Q: The target is an MmcQ/YjbR family DNA-binding protein from Sphingobacteriaceae: MQDKTILALTFIRQVVLTLPDVYEQICFDTPAFYVNKNIFARLKEDGENLVIHTIEREKWMDKDPKTFFITDHYLKYKYMLVNLDRVEPEDLRQLLLTAFKTRASKTTLKKKH

The starting binder is a nanobody: EVQLVESGGGLVKPGGSLRLSCAASGFTFSSYAMAWFRQAPGKEREFVSAIFRDGVPLYARSVKGRFTISRDNAKNSLYLQMNSLRAEDTAVYYCAALRGLGTDARTGSSGYWGQGTLVTVSS

Here is the predicted structure of the unmutated complex.
């Protein structure tokens, strides 16, 4: 794991691991983050990009296509790639919290944090 | 010219406290997330703490509860209050301005870095 990925993972963990029913597991040799049984974020194998669940990817990709993008593999899925070297921490926080809320069960969302 | 100048390092006994400062110039301080990294002899540089533009802090697990990061945008200054110091906190502490979250603790692809201030925790 490259040194630059350690800062990003520290940030992601501190944003999401205090949220209810969130846990981290290795998925295909990289850290992935789940709520209930739904993956909502995963470090890509390149260590440079995060794969994140979103229903708003066109909005983000229009804002900054060098930071927020997809490849053909993701075309039919509700995921987006986020370049960790370019993304503003505040934008990534919003993306992570929104992905959690979208993927979480109604029971999880009723829990206070 | 961009400058980040750390101060406040020194020798302190275990359990003691130190306050580090970082004076910034040559860039728009309030537009950056700011961070502290440290490097112990023979080890790789490691993340200690960050504070984002909105004042929200981030801490490495090893320092959470003992260290407090803060910033004063009017004074272009970053601070680290270090309490309950331990021998393993001995390191050179670096101030950094972050570009994104891919910041490499070692090299210049990742924003601006200071020259460091030495903290020694020893009996």
């Amino acid at each position: 794991m490259q040194d630059k990925t350690i800062l990003a993972l520290t940030f992601i963990r501190q944003v999401v691991l205090t949220l209810p029913d969130v846990y981290e597991q290795i998925c295909f040799d990289t850290p992935a983050f789940y709520v209930n049984k739904n993956i909502f974020a995963r470090l890509k194998e390149d260590g440079e990009n995060l794969v994140i669940h979103t229903i708003e990817r066109e909005k983000w990709m229009d804002k900054d296509p060098k930071t927020f993008f997809i490849t053909d593999h993701y075309l039919k899925y509700k995921y987006m790639l986020v370049n960790l070297d370019r993304v503003e921490p505040e934008d990534l926080r919003q993306l992570l919290l929104t992905a959690f809320k979208t993927r979480a069960s109604k029971t999880t969302l009723k829990k206070k944090h | 010219e961009v400058q980040l100048v750390e101060s406040g390092g020194g020798l302190v006994k275990p359990g003691g406290s130190l306050r580090l400062s970082c004076a910034a110039s040559g860039f728009t301080f309030s537009s950056y997330a700011m961070a502290w990294f440290r490097q112990a002899p023979g080890k790789e540089r490691e993340f200690v703490s960050a504070i984002f533009r909105d004042g929200v802090p981030l801490y490495a697990r090893s320092v959470k509860g003992r260290f407090t990061i803060s910033r004063d945008n009017a004074k272009n200054s970053l601070y680290l209050q270090m309490n309950s110091l331990r021998a393993e906190d001995t390191a050179v502490y670096y101030c950094a301005a972050l570009r994104g979250l891919g910041t490499d603790a070692r090299t210049g692809s990742s924003g601006y870095w200071g020259q460091g201030t030495l903290v020694t925790v020893s009996s």

Where do they meet?

A: The site combines a helical face of the target, including Leu7, Thr10, Phe11, Gln14 and Pro89, with a loop carrying Leu84, Asp85 and Glu88. The nanobody mainly uses CDR2 and CDR3, and its numbering is sequential. All structures and binding outcomes here are computed, not measured in an assay.

Q: With the start as the reference, what do Arg53 to Tyr and Gly100 to Tyr do?

A: Arg53 in CDR2 forms a salt bridge with target Glu90, and Gly100 in CDR3 grazes the target loop from Leu84 to Val87. Computed binding goes down. No reliable pose emerges, so lost charge pairing and crowding at the loop are only possible reasons.

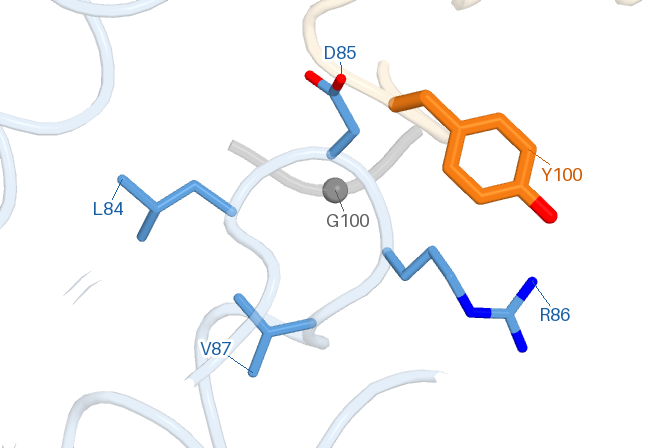
Gly100 to Tyr is overlaid on the reference pose by target Leu84 to Val87, with the old residue gray, the new orange and the target blue. Here and below, any dashes link polar atoms that lie close in one sampled model; the description keeps to bonds found in a majority of the models.

Q: What about Phe52 to Leu?

A: Phe52 in CDR2 rests against target Phe11 and Pro89. The mutation brings a predicted gain and becomes the reference. Leucine keeps both partners, while binder Pro57 and Thr103 gain backbone hydrogen bonds to target Gln14 and Asp85, respectively. Binder Leu101 loses its packing against target Pro89 and Leu92, but the smaller side chain at 52 may let the loops settle better overall.

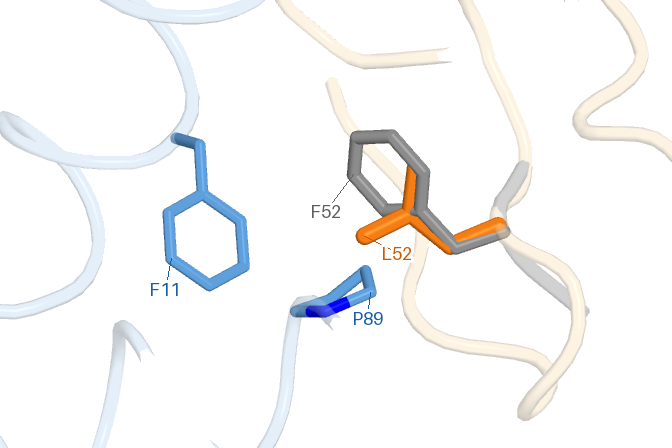
Phe52 to Leu is shown beside target Phe11 and Pro89.

Q: And Leu101 to Trp?

A: Leu101 in CDR3 nestles against target Leu7, Ala8 and Phe11, and its backbone hydrogen-bonds to that of target Ala8 and Leu84. The variant comes out far behind in the prediction. It cannot be placed with confidence; tryptophan is probably too bulky to fit while preserving those bonds.

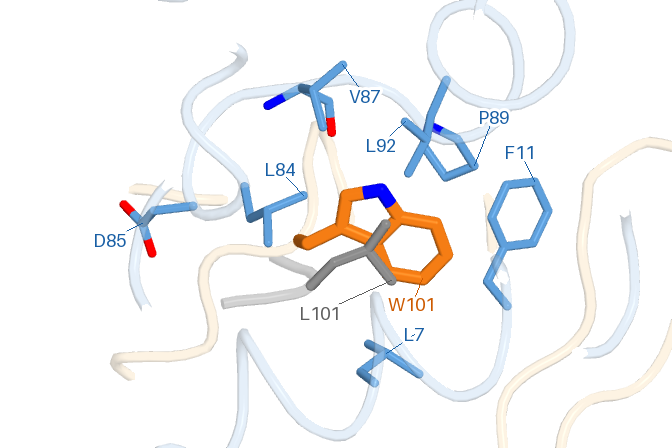
Leu101 to Trp is shown among target Leu7, Phe11, Leu84 and Pro89.

Q: How do Leu98 to Asn and Arg99 to Ser fare?

A: In CDR3, Leu98 lies against target Leu7, and Arg99 brushes target Asp85. The predicted loss is large, and the pose is uncertain. Removing a hydrophobic contact or altering the loop's shape could be responsible, but the two mutations cannot be separated.

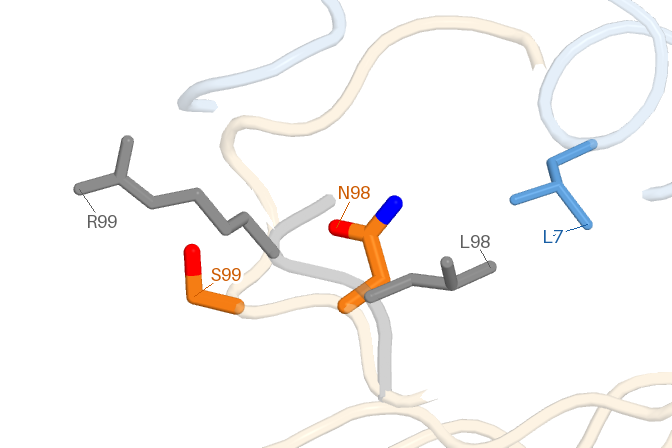
Leu98 to Asn and Arg99 to Ser are overlaid on the reference pose near target Leu7.

Q: What happens with Arg53 to Tyr and Leu58 to His?

A: In this reference, Arg53 pairs with target Glu88, while Leu58, also in CDR2, covers target Thr10 and Phe11. Computed binding falls sharply, with no dependable pose. The pair plausibly gives up both a salt bridge and a well-fitted nonpolar contact.

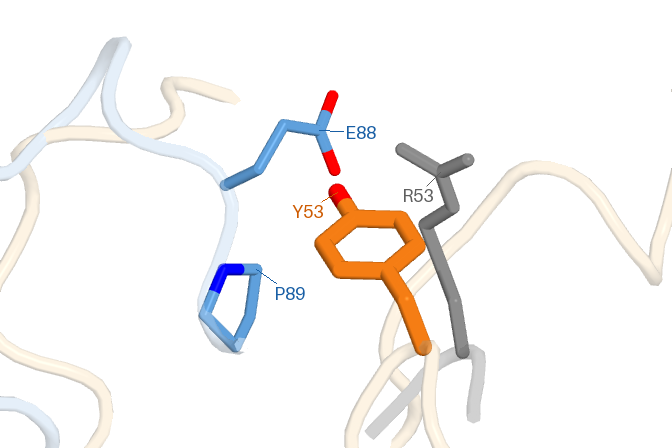
Arg53 to Tyr is overlaid on the reference pose by target Glu88 and Pro89.

Q: And Leu58 to Val with Thr103 to Ile?

A: Leu58 contacts target Thr10 and Phe11, and Thr103 in CDR3 has a backbone hydrogen bond to target Asp85. The pair is expected to reduce affinity. Val58 touches target Leu7, Thr10, Phe11 and Gln14, but Ile103 only skims target Asp3, Lys4 and Asp85. Valine's wider set of neighbors may not mean a snugger fit, though either mutation could carry the cost.

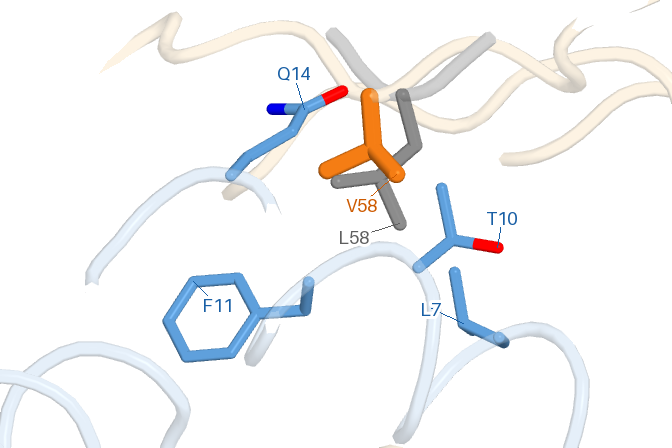
Leu58 to Val is shown against target Leu7, Thr10, Phe11 and Gln14.

Q: What does Thr103 to Val do alone?

A: Thr103 again starts with its bond to target Asp85. Computed binding stays about level, so the reference stands. Valine, similar in size but nonpolar, trades that bond for packing against target Leu7, apparently an even exchange.

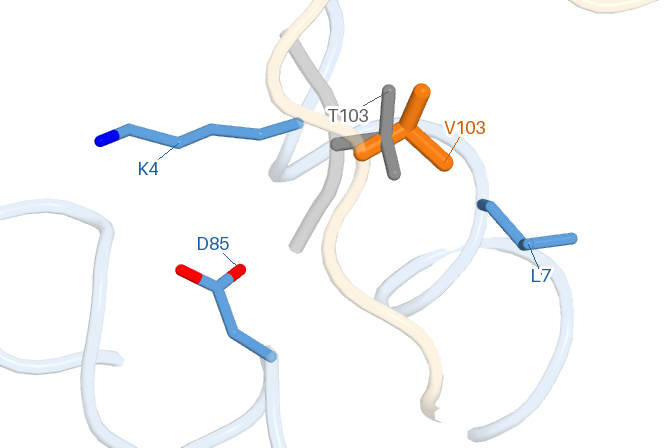
Thr103 to Val is shown near target Lys4, Leu7 and Asp85.

Q: What if Ala33 to Asn accompanies Thr103 to Val?

A: Ala33 in CDR1 has no lasting target contact, and Thr103 bonds to target Asp85. This pair comes out ahead in the prediction and becomes the reference. Asn33 just reaches target Pro89, Val103 bonds backbone to backbone with target Lys4, and binder Asp54 gains a salt bridge to target Arg93. Binder Tyr59 loses its bond to target Gln14, and binder Asp104 its packing against target Lys4. Since Val103 alone changes little, Asn33 seems to matter, perhaps by repositioning the loops together with the valine.

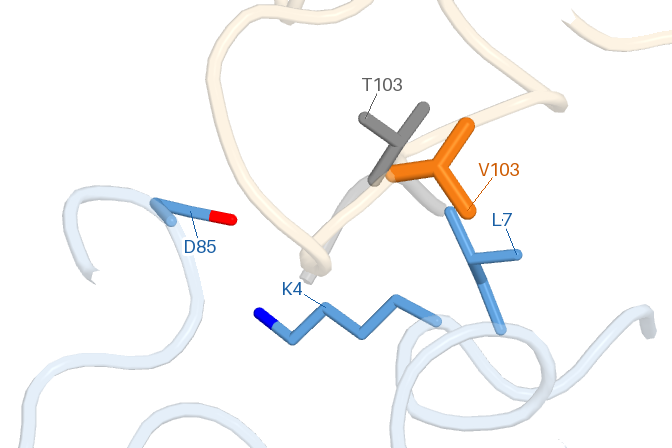
Thr103 to Val is shown with target Lys4, Leu7 and Asp85.

Q: How about Asp54 to Ser and Asp104 to Arg?

A: Asp54 in CDR2 bridges to target Arg93 but also sits near the like-charged target Glu90. Asp104 in CDR3 lightly touches target Lys4. The result is a predicted loss. Ser54 merely grazes target Glu90, while binder Arg104 and Arg61 lie near target Lys4 and Arg13, respectively. The missing bridge and the repulsion between positive charges may both contribute.

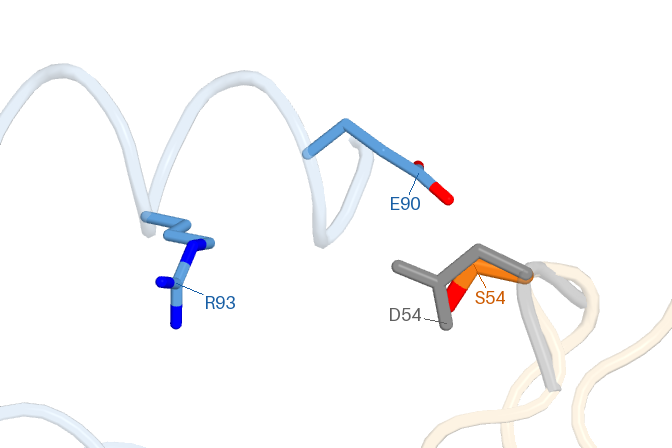
Asp54 to Ser is shown beside target Glu90 and Arg93.

Q: What comes of Asn33 to Ala with Leu52 to Phe?

A: Asn33 brushes target Pro89, and Leu52 sits on target Phe11 and Pro89. Computed binding goes down. Phe52 keeps those partners, but binder Val103 loses its bond to target Lys4, and framework Phe47 loses contact with target Ile6. Despite some new CDR3 packing, the starting residues seem to seat the nanobody less well.

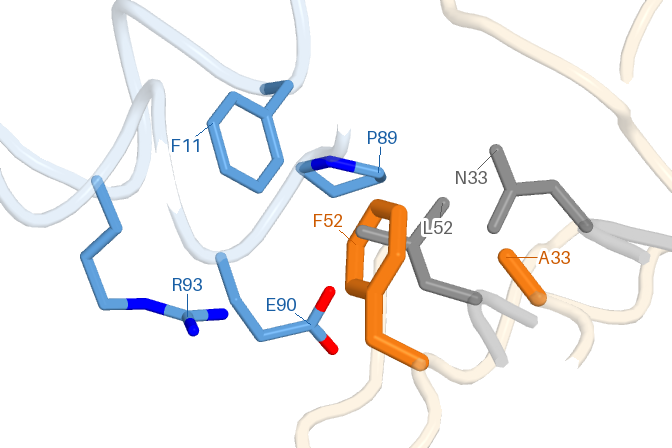
Leu52 to Phe and Asn33 to Ala are shown near target Phe11, Pro89, Glu90 and Arg93.

Q: And Arg53 to His?

A: Arg53 now forms salt bridges with target Glu88 and Glu90. The prediction is essentially unchanged, and arginine stays. His53 hydrogen-bonds to target Glu88 and leans on target Pro89, while binder Gly102 gains a backbone bond to target Asp85. These contacts may compensate, suggesting that a salt bridge is not essential here.

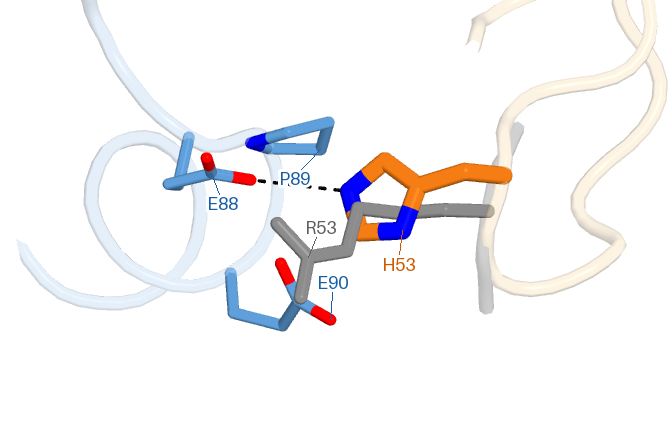
Arg53 to His is shown by target Glu88, Pro89 and Glu90.

Q: What about Asn33 to Ala with Leu58 to Val?

A: Asn33 grazes target Pro89, and Leu58 spans target Thr10, Phe11 and Gln14. This trial is expected to reduce affinity greatly. Ala33 makes no stable contact, and Val58 touches target Leu7, Thr10 and Phe11. Both mutations appear in other predicted losses, but these modest contact changes do not explain the size of this one.

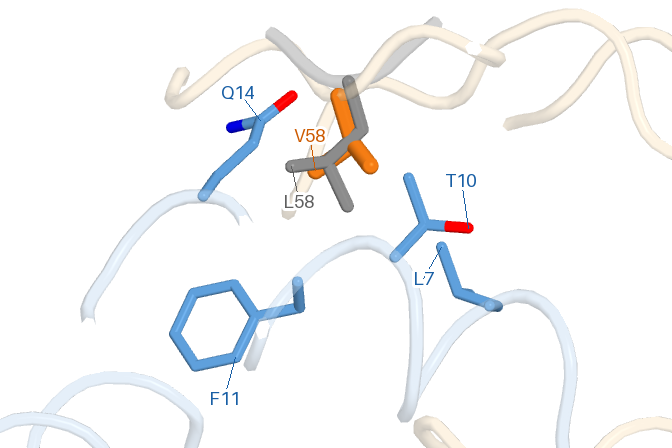
Leu58 to Val is shown beside target Leu7, Thr10, Phe11 and Gln14.

Q: How do Arg53 to Asn and Leu58 to Phe compare?

A: Arg53 pairs with target Glu88 and Glu90, and Leu58 lies along target Thr10, Phe11 and Gln14. The variant falls far behind in the prediction, without a trustworthy pose. Asparagine may be too short to reach the glutamates, and phenylalanine may crowd the helix.

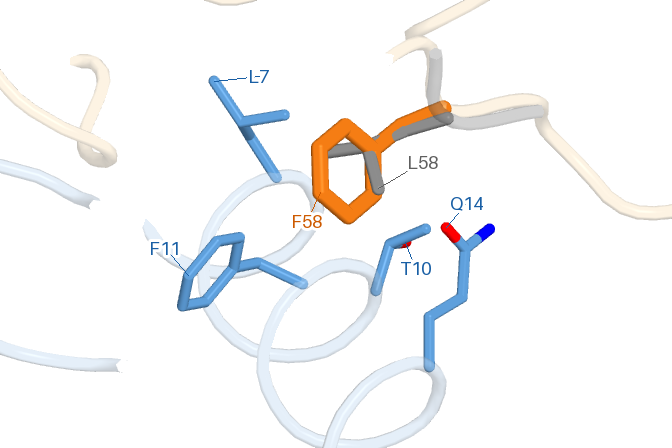
Leu58 to Phe is shown against target Leu7, Thr10, Phe11 and Gln14.

Q: What does Arg106 to Ile do?

A: Arg106 in CDR3 has no consistent target partner. Computed binding hardly moves, and the mutation is not kept. Ile106 only brushes target Gln2 and Asp3, so the position is probably peripheral.

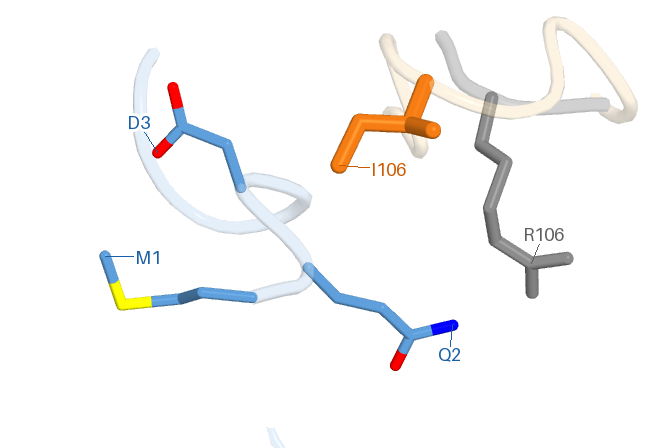
Arg106 to Ile is shown near target Met1, Gln2 and Asp3.

Q: And Leu98 to Ile?

A: Leu98 makes only glancing contact with target Leu7 in this reference. The prediction is about even, so leucine stays. Ile98 keeps that light touch, and binder Leu101 gains packing against target Pro89. A similar hydrophobic side chain seems to serve equally well.

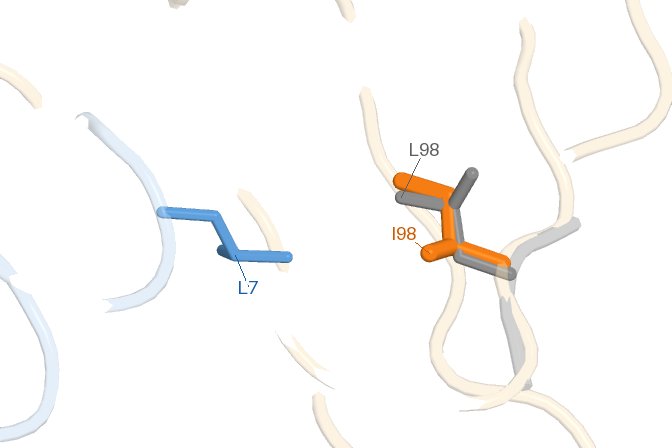
Leu98 to Ile is shown beside target Leu7.

Q: What happens with Tyr59 to Gly and Gly102 to Leu?

A: Tyr59 in CDR2 skims target Thr10, and Gly102 in CDR3 bonds backbone to backbone with target Leu84. The predicted gain is large, making this the reference. Leu102 fits against target Thr5, Glu48, Leu84 and Asp85, with a backbone hydrogen bond to that aspartate. Gly59 grazes target Thr10 and Gln14, and binder Ala50 gains contact with target Leu7. Binder Leu58 lets go of target Gln14, and binder Leu101 of target Leu7 and Phe11. Leucine plausibly fills space that glycine leaves empty, but no trial separates that from removing the tyrosine.

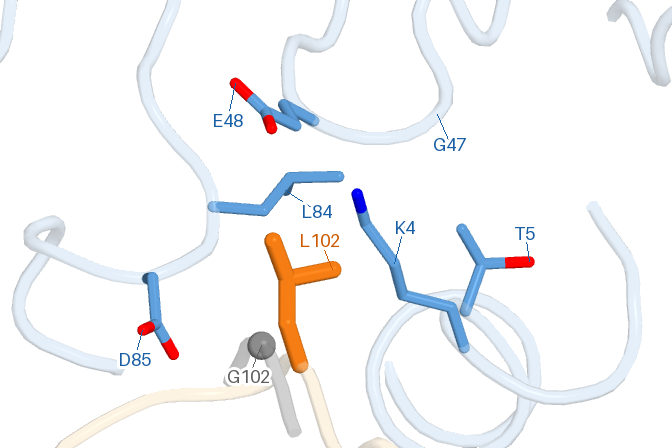
Gly102 to Leu is shown among target Thr5, Glu48, Leu84 and Asp85.

Q: Which design is best overall?

A: That last variant, whose computed binding is far above the start's and whose interface is modelled with confidence. It carries Ala33 to Asn, Phe52 to Leu, Tyr59 to Gly, Gly102 to Leu and Thr103 to Val: EVQLVESGGGLVKPGGSLRLSCAASGFTFSSYNMAWFRQAPGKEREFVSAILRDGVPLGARSVKGRFTISRDNAKNSLYLQMNSLRAEDTAVYYCAALRGLLVDARTGSSGYWGQGTLVTVSS

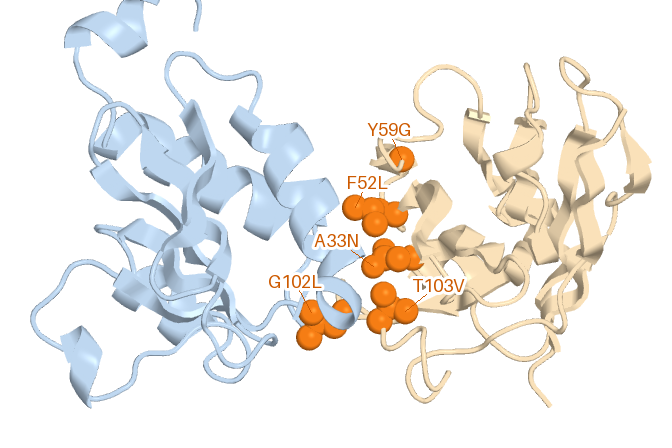
The final complex shows the target in pale blue and the binder in pale orange, with side chains that differ from the start as orange spheres.

Q: What does this target want from a binder?

A: The predictions favor hydrophobic cover of target Leu7, Thr10, Phe11 and Pro89, supplied by binder Phe47, Ala50 and leucines at 52 and 58. In CDR3, they favor Leu101, Leu102 and Val103, aliphatic residues that also make backbone hydrogen bonds to the target. Leu102 is supported only together with Gly59, and Val103 helps only alongside Asn33. At the polar edge, arginine or histidine at binder position 53 suits target Glu88, and binder Asp54 and Asp104 are best retained.

The predictions argue against tryptophan at binder position 101 and phenylalanine at 52. With less certainty, because the mutations come in pairs, they also disfavor valine, histidine or phenylalanine at 58, tyrosine or asparagine at 53, small polar residues at 98 and 99, and added positive charge beside target Lys4.